Target, DNA polymerase III subunit beta: MNKNILSITGLNPNGLKETVVGLETLLASYQVYYNNLRGYHWHVRGPLFYELHAQFEKWYDATAEKIDEIAERLLQLEVTPENRMSILIGQSKIKETSKMTDPAQILPEILDNYKLLMALERETLRAAAEAGDEVTVALMGDFLAEQEKEIWMLTAYLN

Starting design, a 64-residue minibinder: DDNATIPEFRVIQKELYKKWRKYLDKHGAVATRAWFVANRGKYTVEEKILFFLFLIDYFEEAAQ

The predicted pose of the binder on its target:
């Protein structure tokens, strides 16, 4: 199923190397980010527990959807997505966080993660555009649009 | 170490959401954010976090 896809869709495998590296780095980074959000969901404390407990779950559910979209795009590009967590941790640009309970520490950490993810998405978008991979361009554009709106909302609370 | 019981804070949350929604319905989300940022010093850290949650809730509701 894998070695004939690109000849039919008309993409040149030799031109996709940077796009694939970008998608693989995003996959790994989102897996770590997903698990960090699960931790925030469990560990958050304070008067906003109920609201943030629910919001972190919404965010990790949305992240799981992005992970699936990236993995399926890799498959369409004839690349097998990585599933071994030890390998993904090594490939990720996002670092694991440990037992963060204070929303005033958690939310800036999430914002720093958006900075890393946005940079990876823009880099992958540029590589995909150069390769004629309009489907990956559209996928990255959708991620960027959603995340710019979230960043705009999240930064409203900053001192 | 536990999740605080917040009956008084939930009253404050509801009152703030009503105030912010009234302003937003009249002026729009961009203006409401700008207004909030300009008045940010009047709010506690928790109330500032509440404002971003308010915006998220608003846009999630609007998308449906």
């Amino acid at each position: 199923m894998n070695k004939n896809i690109l000849s039919i869709t008309g993409l040149n495998p030799n031109g996709l190397k940077e796009t694939v590296v970008g998608l693989e780095t995003l996959l790994a980074s989102y897996q770590v980010y997903y698990n960090n959000l699960r931790g925030y969901h469990w560990h958050v404390r304070g008067p906003l527990f109920y609201e943030l407990h629910a919001q972190f779950e919404k965010w990790y559910d949305a992240t799981a959807e992005k992970i699936d979209e990236i993995a399926e795009r890799l498959l369409q590009l004839e690349v097998t997505p990585e599933n071994r967590m030890s390998i993904l941790i090594g490939q990720s640009k996002i670092k694991e966080t440990s037992k963060m309970t204070d929303p005033a520490q958690i939310l800036p950490e999430i914002l720093d993660n958006y900075k890393l993810l946005m940079a990876l998405e823009r880099e992958t978008l540029r590589a995909a555009a150069e390769a004629g991979d309009e489907v990956t361009v559209a996928l990255m554009g959708d991620f960027l649009a959603e995340q710019e709106k979230e960043i705009w909302m999240l930064t409203a609370y900053l001192n | 170490d536990d999740n605080a019981t917040i009956p008084e804070f939930r009253v404050i949350q509801k009152e703030l959401y009503k105030k912010w929604r009234k302003y937003l319905d009249k002026h729009g989300a961009v203006a409401t954010r700008a207004w909030f940022v300009a008045n940010r010093g009047k709010y506690t850290v928790e109330e500032k976090i509440l404002f971003f949650l308010f915006l998220i809730d608003y846009f999630e509701e609007a998308a449906q």

The site was a largely helical surface of the target, where L48, L52, L107, W152, M153, L154, A156 and Y157 offered nonpolar contacts alongside the charged E51 and K58. The binder engaged it mainly through helix 3, using I49, F52, L53, I56 and F59. Binder helix 1 lay against target P47, L48 and E51, while R33 and R40 of helix 2 hydrogen-bonded to the target's C-terminal segment. All structures and outcomes described here were computed, and none was measured. Each step was compared with the parent, the best design up to that point.

In step 1, E46F was predicted to be tolerated, with no clear gain. Binder E46 in helix 3 had rested on target P47, and the phenylalanine reached L48 as well, while binder Q13 lost its packing against target E51. The extra nonpolar contact brought no net benefit, and the parent was kept.

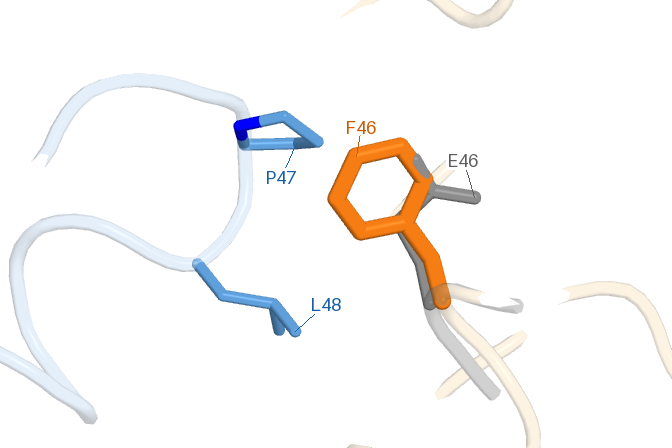
E46F beside target P47 and L48, with the old side chain in gray, the new one in orange and target residues in blue. In every panel, a dashed line is a polar contact in that particular model; the text goes by what most predictions agree on, which may be fewer bonds.

Step 2 combined D1Y, R40S and I49Y, and the variant was predicted to bind more weakly. It could not be placed reliably on the target. In the parent, D1 had only grazed target R45, R40 had hydrogen-bonded to the backbone of target A156 and L158, and I49 had sat among target L48, L52, L107 and Y157. Serine may have been too short or tyrosine too bulky, but the effects could not be separated.

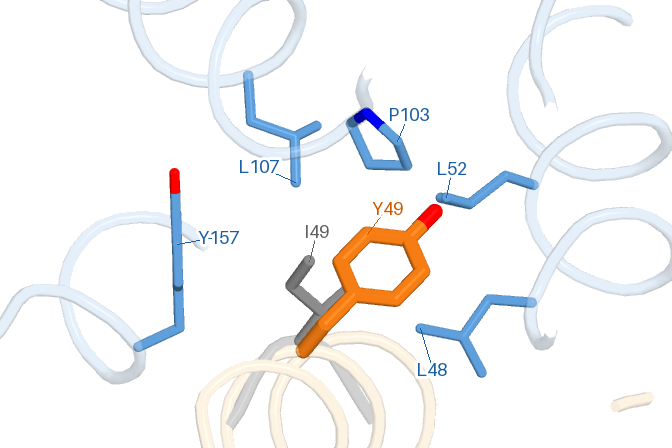
I49Y laid onto the parent's pose, among target L48, L52, P103, L107 and Y157.

V45E, in step 3, was predicted to be advantageous. The valine in helix 3 had made no consistent contact, whereas glutamate lay against target Y157 and hydrogen-bonded to it. A longer side chain able to accept a bond from the tyrosine hydroxyl probably outweighed the packing lost between binder Q13 and target E51, and between binder R40 and target L158. The substitution was carried forward.

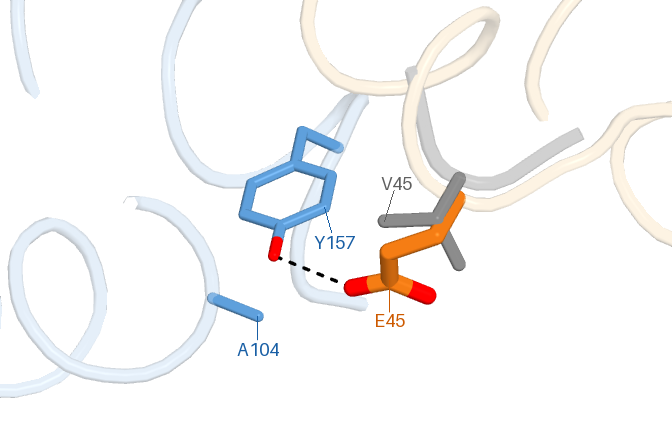
V45E with target A104 and Y157.

Step 4 introduced R33M, which weakened predicted binding. Methionine kept the contacts with target W152 and A156 and also lay against M153 and T155, but it could not replace the arginine's hydrogen bonds to T155 and the W152 backbone. Packing shifted elsewhere too, with binder I49 leaving target L52. The polar bonds appeared to be worth more than added nonpolar surface, and R33 stayed.

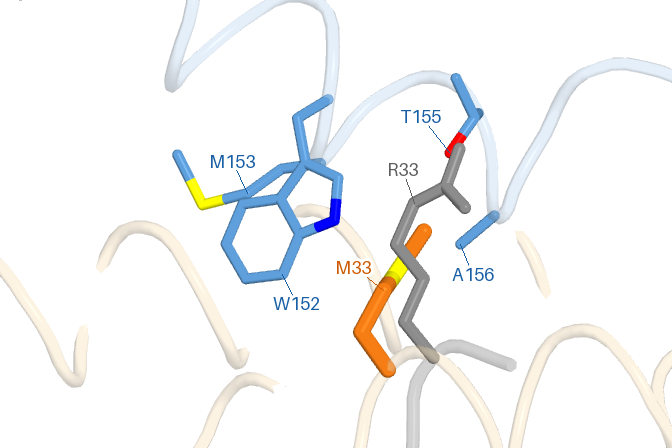
R33M with target W152, M153, T155 and A156.

In step 5, R10H, F52M and L53N together were predicted to be severely damaging, and no dependable complex was obtained. In the parent, R10 had formed a salt bridge with target E51, F52 had contacted target W59, L107, M153 and L154, and L53 had met target L52 and Q55. Losing the charge pair or placing a polar amide against leucine could have contributed, though no substitution was isolated.

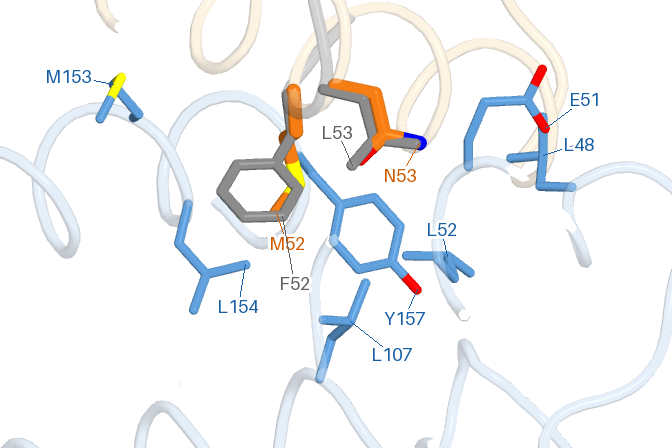
F52M and L53N laid onto the parent's pose, near target L48, E51, L52, L107, M153, L154 and Y157.

The L55V variant of step 6 was predicted to bind more weakly. Both side chains touched target M153 from helix 3, but binder R40 lost its hydrogen bond to the backbone of target A156. Valine is shorter than leucine and less suited to a helix, so it may have disturbed the local fit. Leucine was retained.

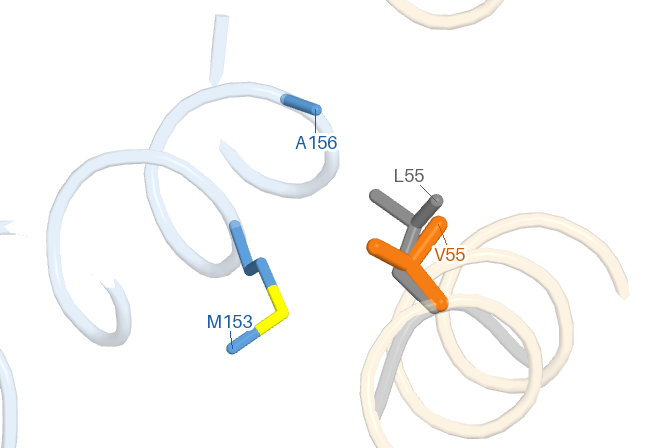
L55V with target M153 and A156.

Step 7, E45I, was predicted to be damaging. Isoleucine still lay against target Y157 but could not hydrogen-bond to it. Binder R40 also lost its bond to target A156 and binder F52 its contact with target M153, although binder I6 gained target Y50. The comparison suggested that the value of E45 lay in its polar end, since packing alone did not replace it.

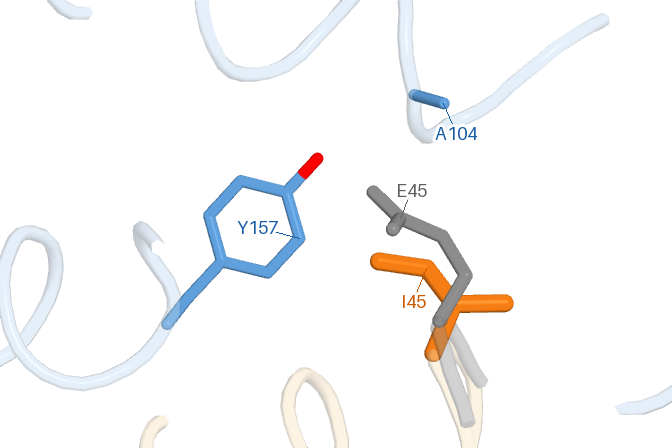
E45I with target A104 and Y157.

With F9M in step 8, the binder was predicted to bind more tightly. The phenylalanine in helix 1 had touched target P47 and L48, whereas methionine touched only L48, and binder Q13 lost its hydrogen bond to target E51. These contacts did not explain the improvement. The variant became the parent.

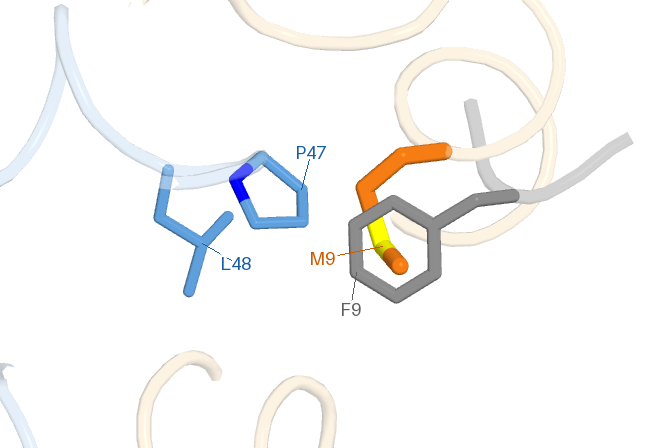
F9M with target P47 and L48.

In step 9, I49K was predicted to weaken binding greatly, and the variant's position on the target was uncertain. The isoleucine had occupied the hydrophobic pocket formed by target L48, L52, L107 and Y157. Lysine would have brought a charge into that pocket, and the cost of stripping water from it was a likely cause.

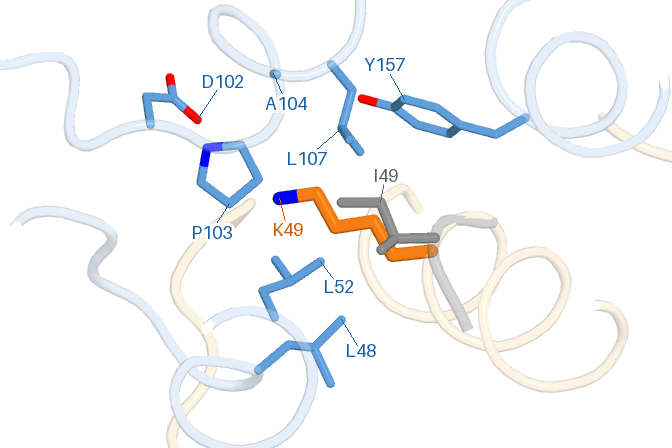
I49K laid onto the parent's pose, among target L48, L52, D102, P103, A104, L107 and Y157.

Step 10 combined A4G, E46Y and F59W, a set predicted to be damaging. Glycine in the binder's N-terminal loop gave up the alanine's contact with target Y50. Binder Y46 still met target P47 and L48, and binder W59 still met target K149, W152 and M153, so the larger rings found no new partners. Some packing was gained elsewhere along helix 3, and the decline could not be assigned to any one substitution.

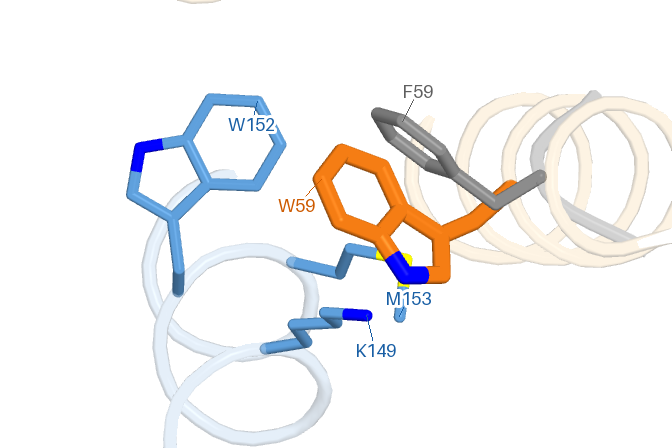
F59W with target K149, W152 and M153.

The I49W variant of step 11 was predicted to bind far more weakly. Tryptophan reached target P103 and hydrogen-bonded to its backbone, but lost target L48. Binder R40 also lost its backbone bonds to target T155 and A156, and binder E45 no longer lay against target Y157. The indole was probably too large for the pocket and displaced the surrounding interactions.

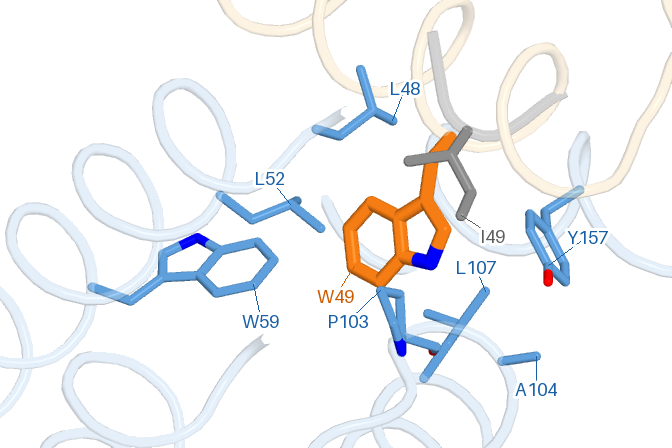
I49W among target L48, L52, W59, P103, A104, L107 and Y157.

N3F, in step 12, left predicted binding essentially unchanged. The asparagine in the N-terminal loop had only brushed target F49 and Y50, while phenylalanine settled against F49. An aromatic contact made from a peripheral and possibly mobile loop appeared to add little, and it was not carried forward.

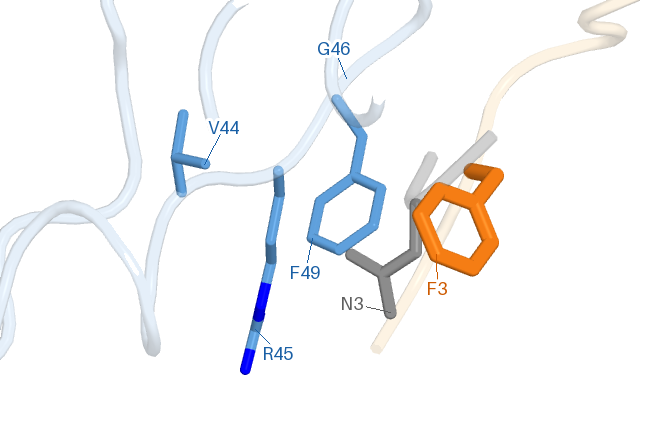
N3F with target V44, R45, G46 and F49.

Step 13 brought together Q13H, L55Y and F59Y and was predicted to be strongly damaging. Histidine gained a hydrogen bond to target E51, and binder Y55 added target W152 to its contact with M153. However, binder Y59 lost target K149, and binder R40 lost its backbone bond to target T155. Tyrosines one helical turn apart may have crowded this surface, although their effects could not be separated from that of the histidine.

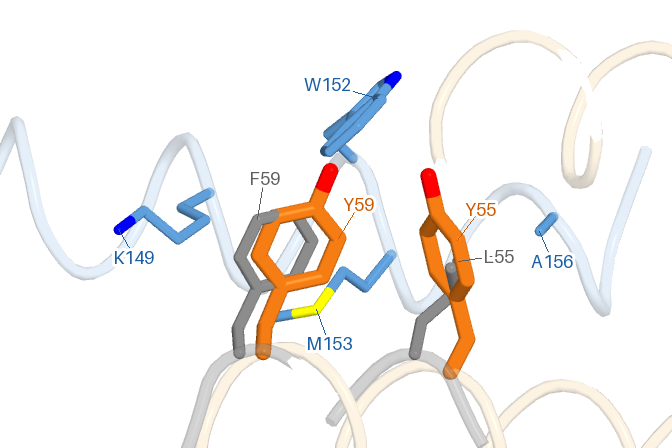
F59Y and L55Y with target K149, W152, M153 and A156.

In step 14, the variant carrying R10N, E45Q and I49M was predicted to bind much more weakly. No trustworthy binding arrangement emerged. R10 had been only marginally in contact with target Y50 in this parent, whereas E45 had bonded to target Y157 and I49 had filled the adjacent pocket. Removing the glutamate's charge or the isoleucine's branched shape therefore seemed the likelier cause, but neither substitution was tested alone.

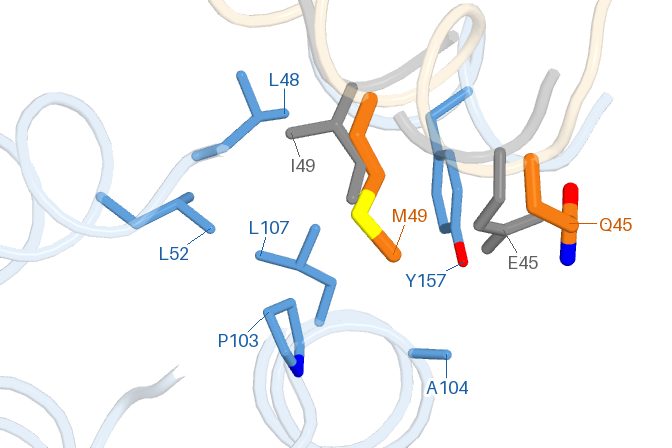
I49M and E45Q laid onto the parent's pose, near target L48, L52, P103, A104, L107 and Y157.

Q13K, in step 15, was predicted to tighten binding. The glutamine in helix 1 had scarcely reached target E51, whereas lysine lay along it and formed a salt bridge. Pairing a long, positive side chain with the carboxylate plausibly accounted for the gain, despite a lost contact between binder L50 and target L48. K13 was carried forward.

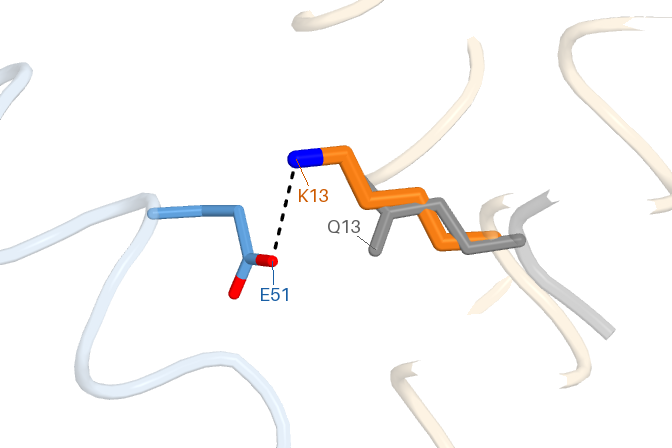
Q13K with target E51.

Step 16 combined A4V, A29V and F52M and was predicted to be advantageous. Like the alanines before them, binder V4 and V29 only skimmed target P47 and W152, respectively. M52 kept target L154 and exchanged W59 and M153 for L107, while binder L53 gained a contact with target E51. The flexible methionine may have fitted better, but the credit belonged to the set, which entered the parent. The result also suggested that F52M alone had not caused the decline in step 5.

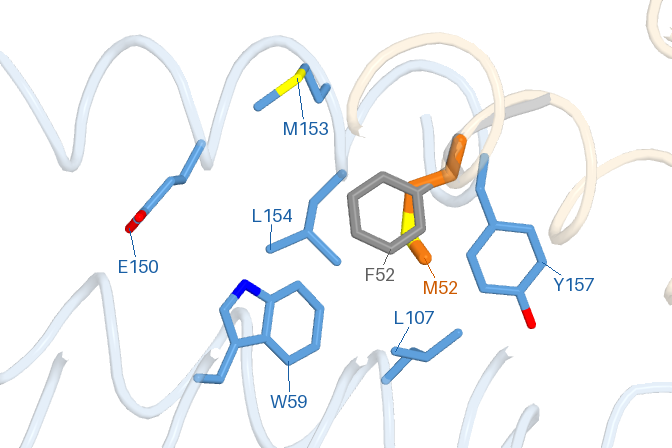
F52M with target W59, L107, E150, M153, L154 and Y157.

In step 17, K13N was predicted to be highly damaging. Asparagine hydrogen-bonded to target E51 but lost the lysine's salt bridge and packing. Binder I6 also lost target P47, and binder M9 lost target P47 and L48, whereas binder M52 gained target Y157. In this parent, the charge pair appeared to help hold helix 1 against the target, and lysine was retained.

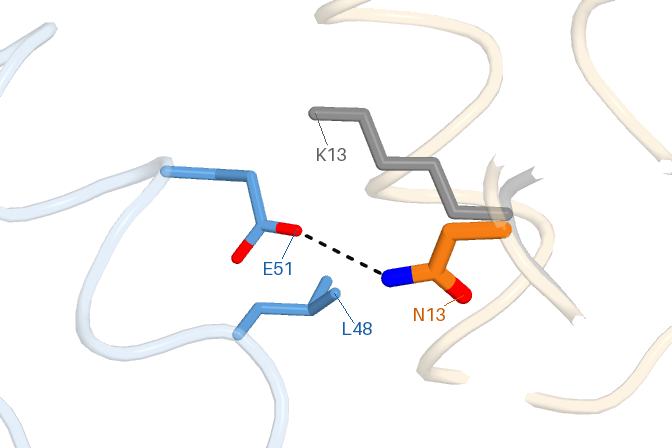
K13N with target L48 and E51.

The highest-ranked design was that of step 16, which carried A4V, F9M, Q13K, A29V, V45E and F52M. It was predicted to bind far more tightly than the starting design, and its interface was modelled with confidence.

Final design: DDNVTIPEMRVIKKELYKKWRKYLDKHGVVATRAWFVANRGKYTEEEKILFMLFLIDYFEEAAQ

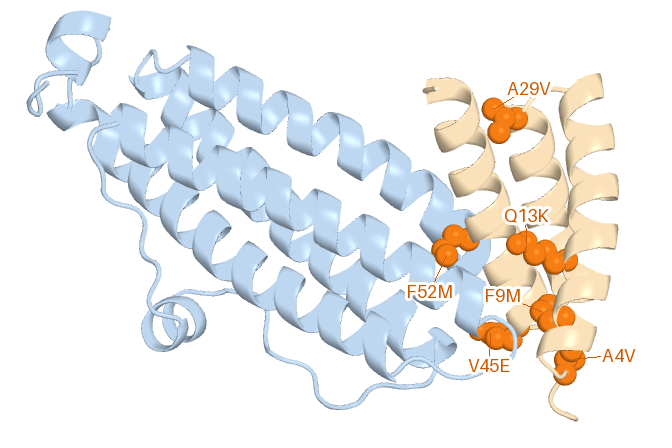
The whole final complex, with the target in pale blue, the binder in pale orange and side chains that differ from the start as orange spheres.

Overall, the predictions favored a hydrophobic face on binder helix 3, with I49 in the pocket of target L48, L52, L107 and Y157. Binder M52, L53, L55, I56 and F59 continued that face toward target Q55, W152, M153 and L154. Around it, they favored long polar side chains with specific partners: lysine at binder position 13 for target E51, glutamate at 45 for target Y157, and arginine at 33 for target T155 and the W152 backbone. Binder R40 bonded to the target's C-terminal backbone and binder E60 paired with target K58, though neither was varied alone. Methionine was preferred to phenylalanine at binder position 9, for reasons that remained unclear.

The predictions disfavored a charge or a bulky ring at binder position 49, valine at 55, a short neutral side chain at 13, and nonpolar replacements at 33 or 45. Larger aromatics at 55 and 59 appeared only in combinations that fared worse, and phenylalanine at 3 or 46 added contact without predicted benefit. The favored binder thus matched the nonpolar center of the site in size and shape while supplying charge pairs and hydrogen bonds at its rim.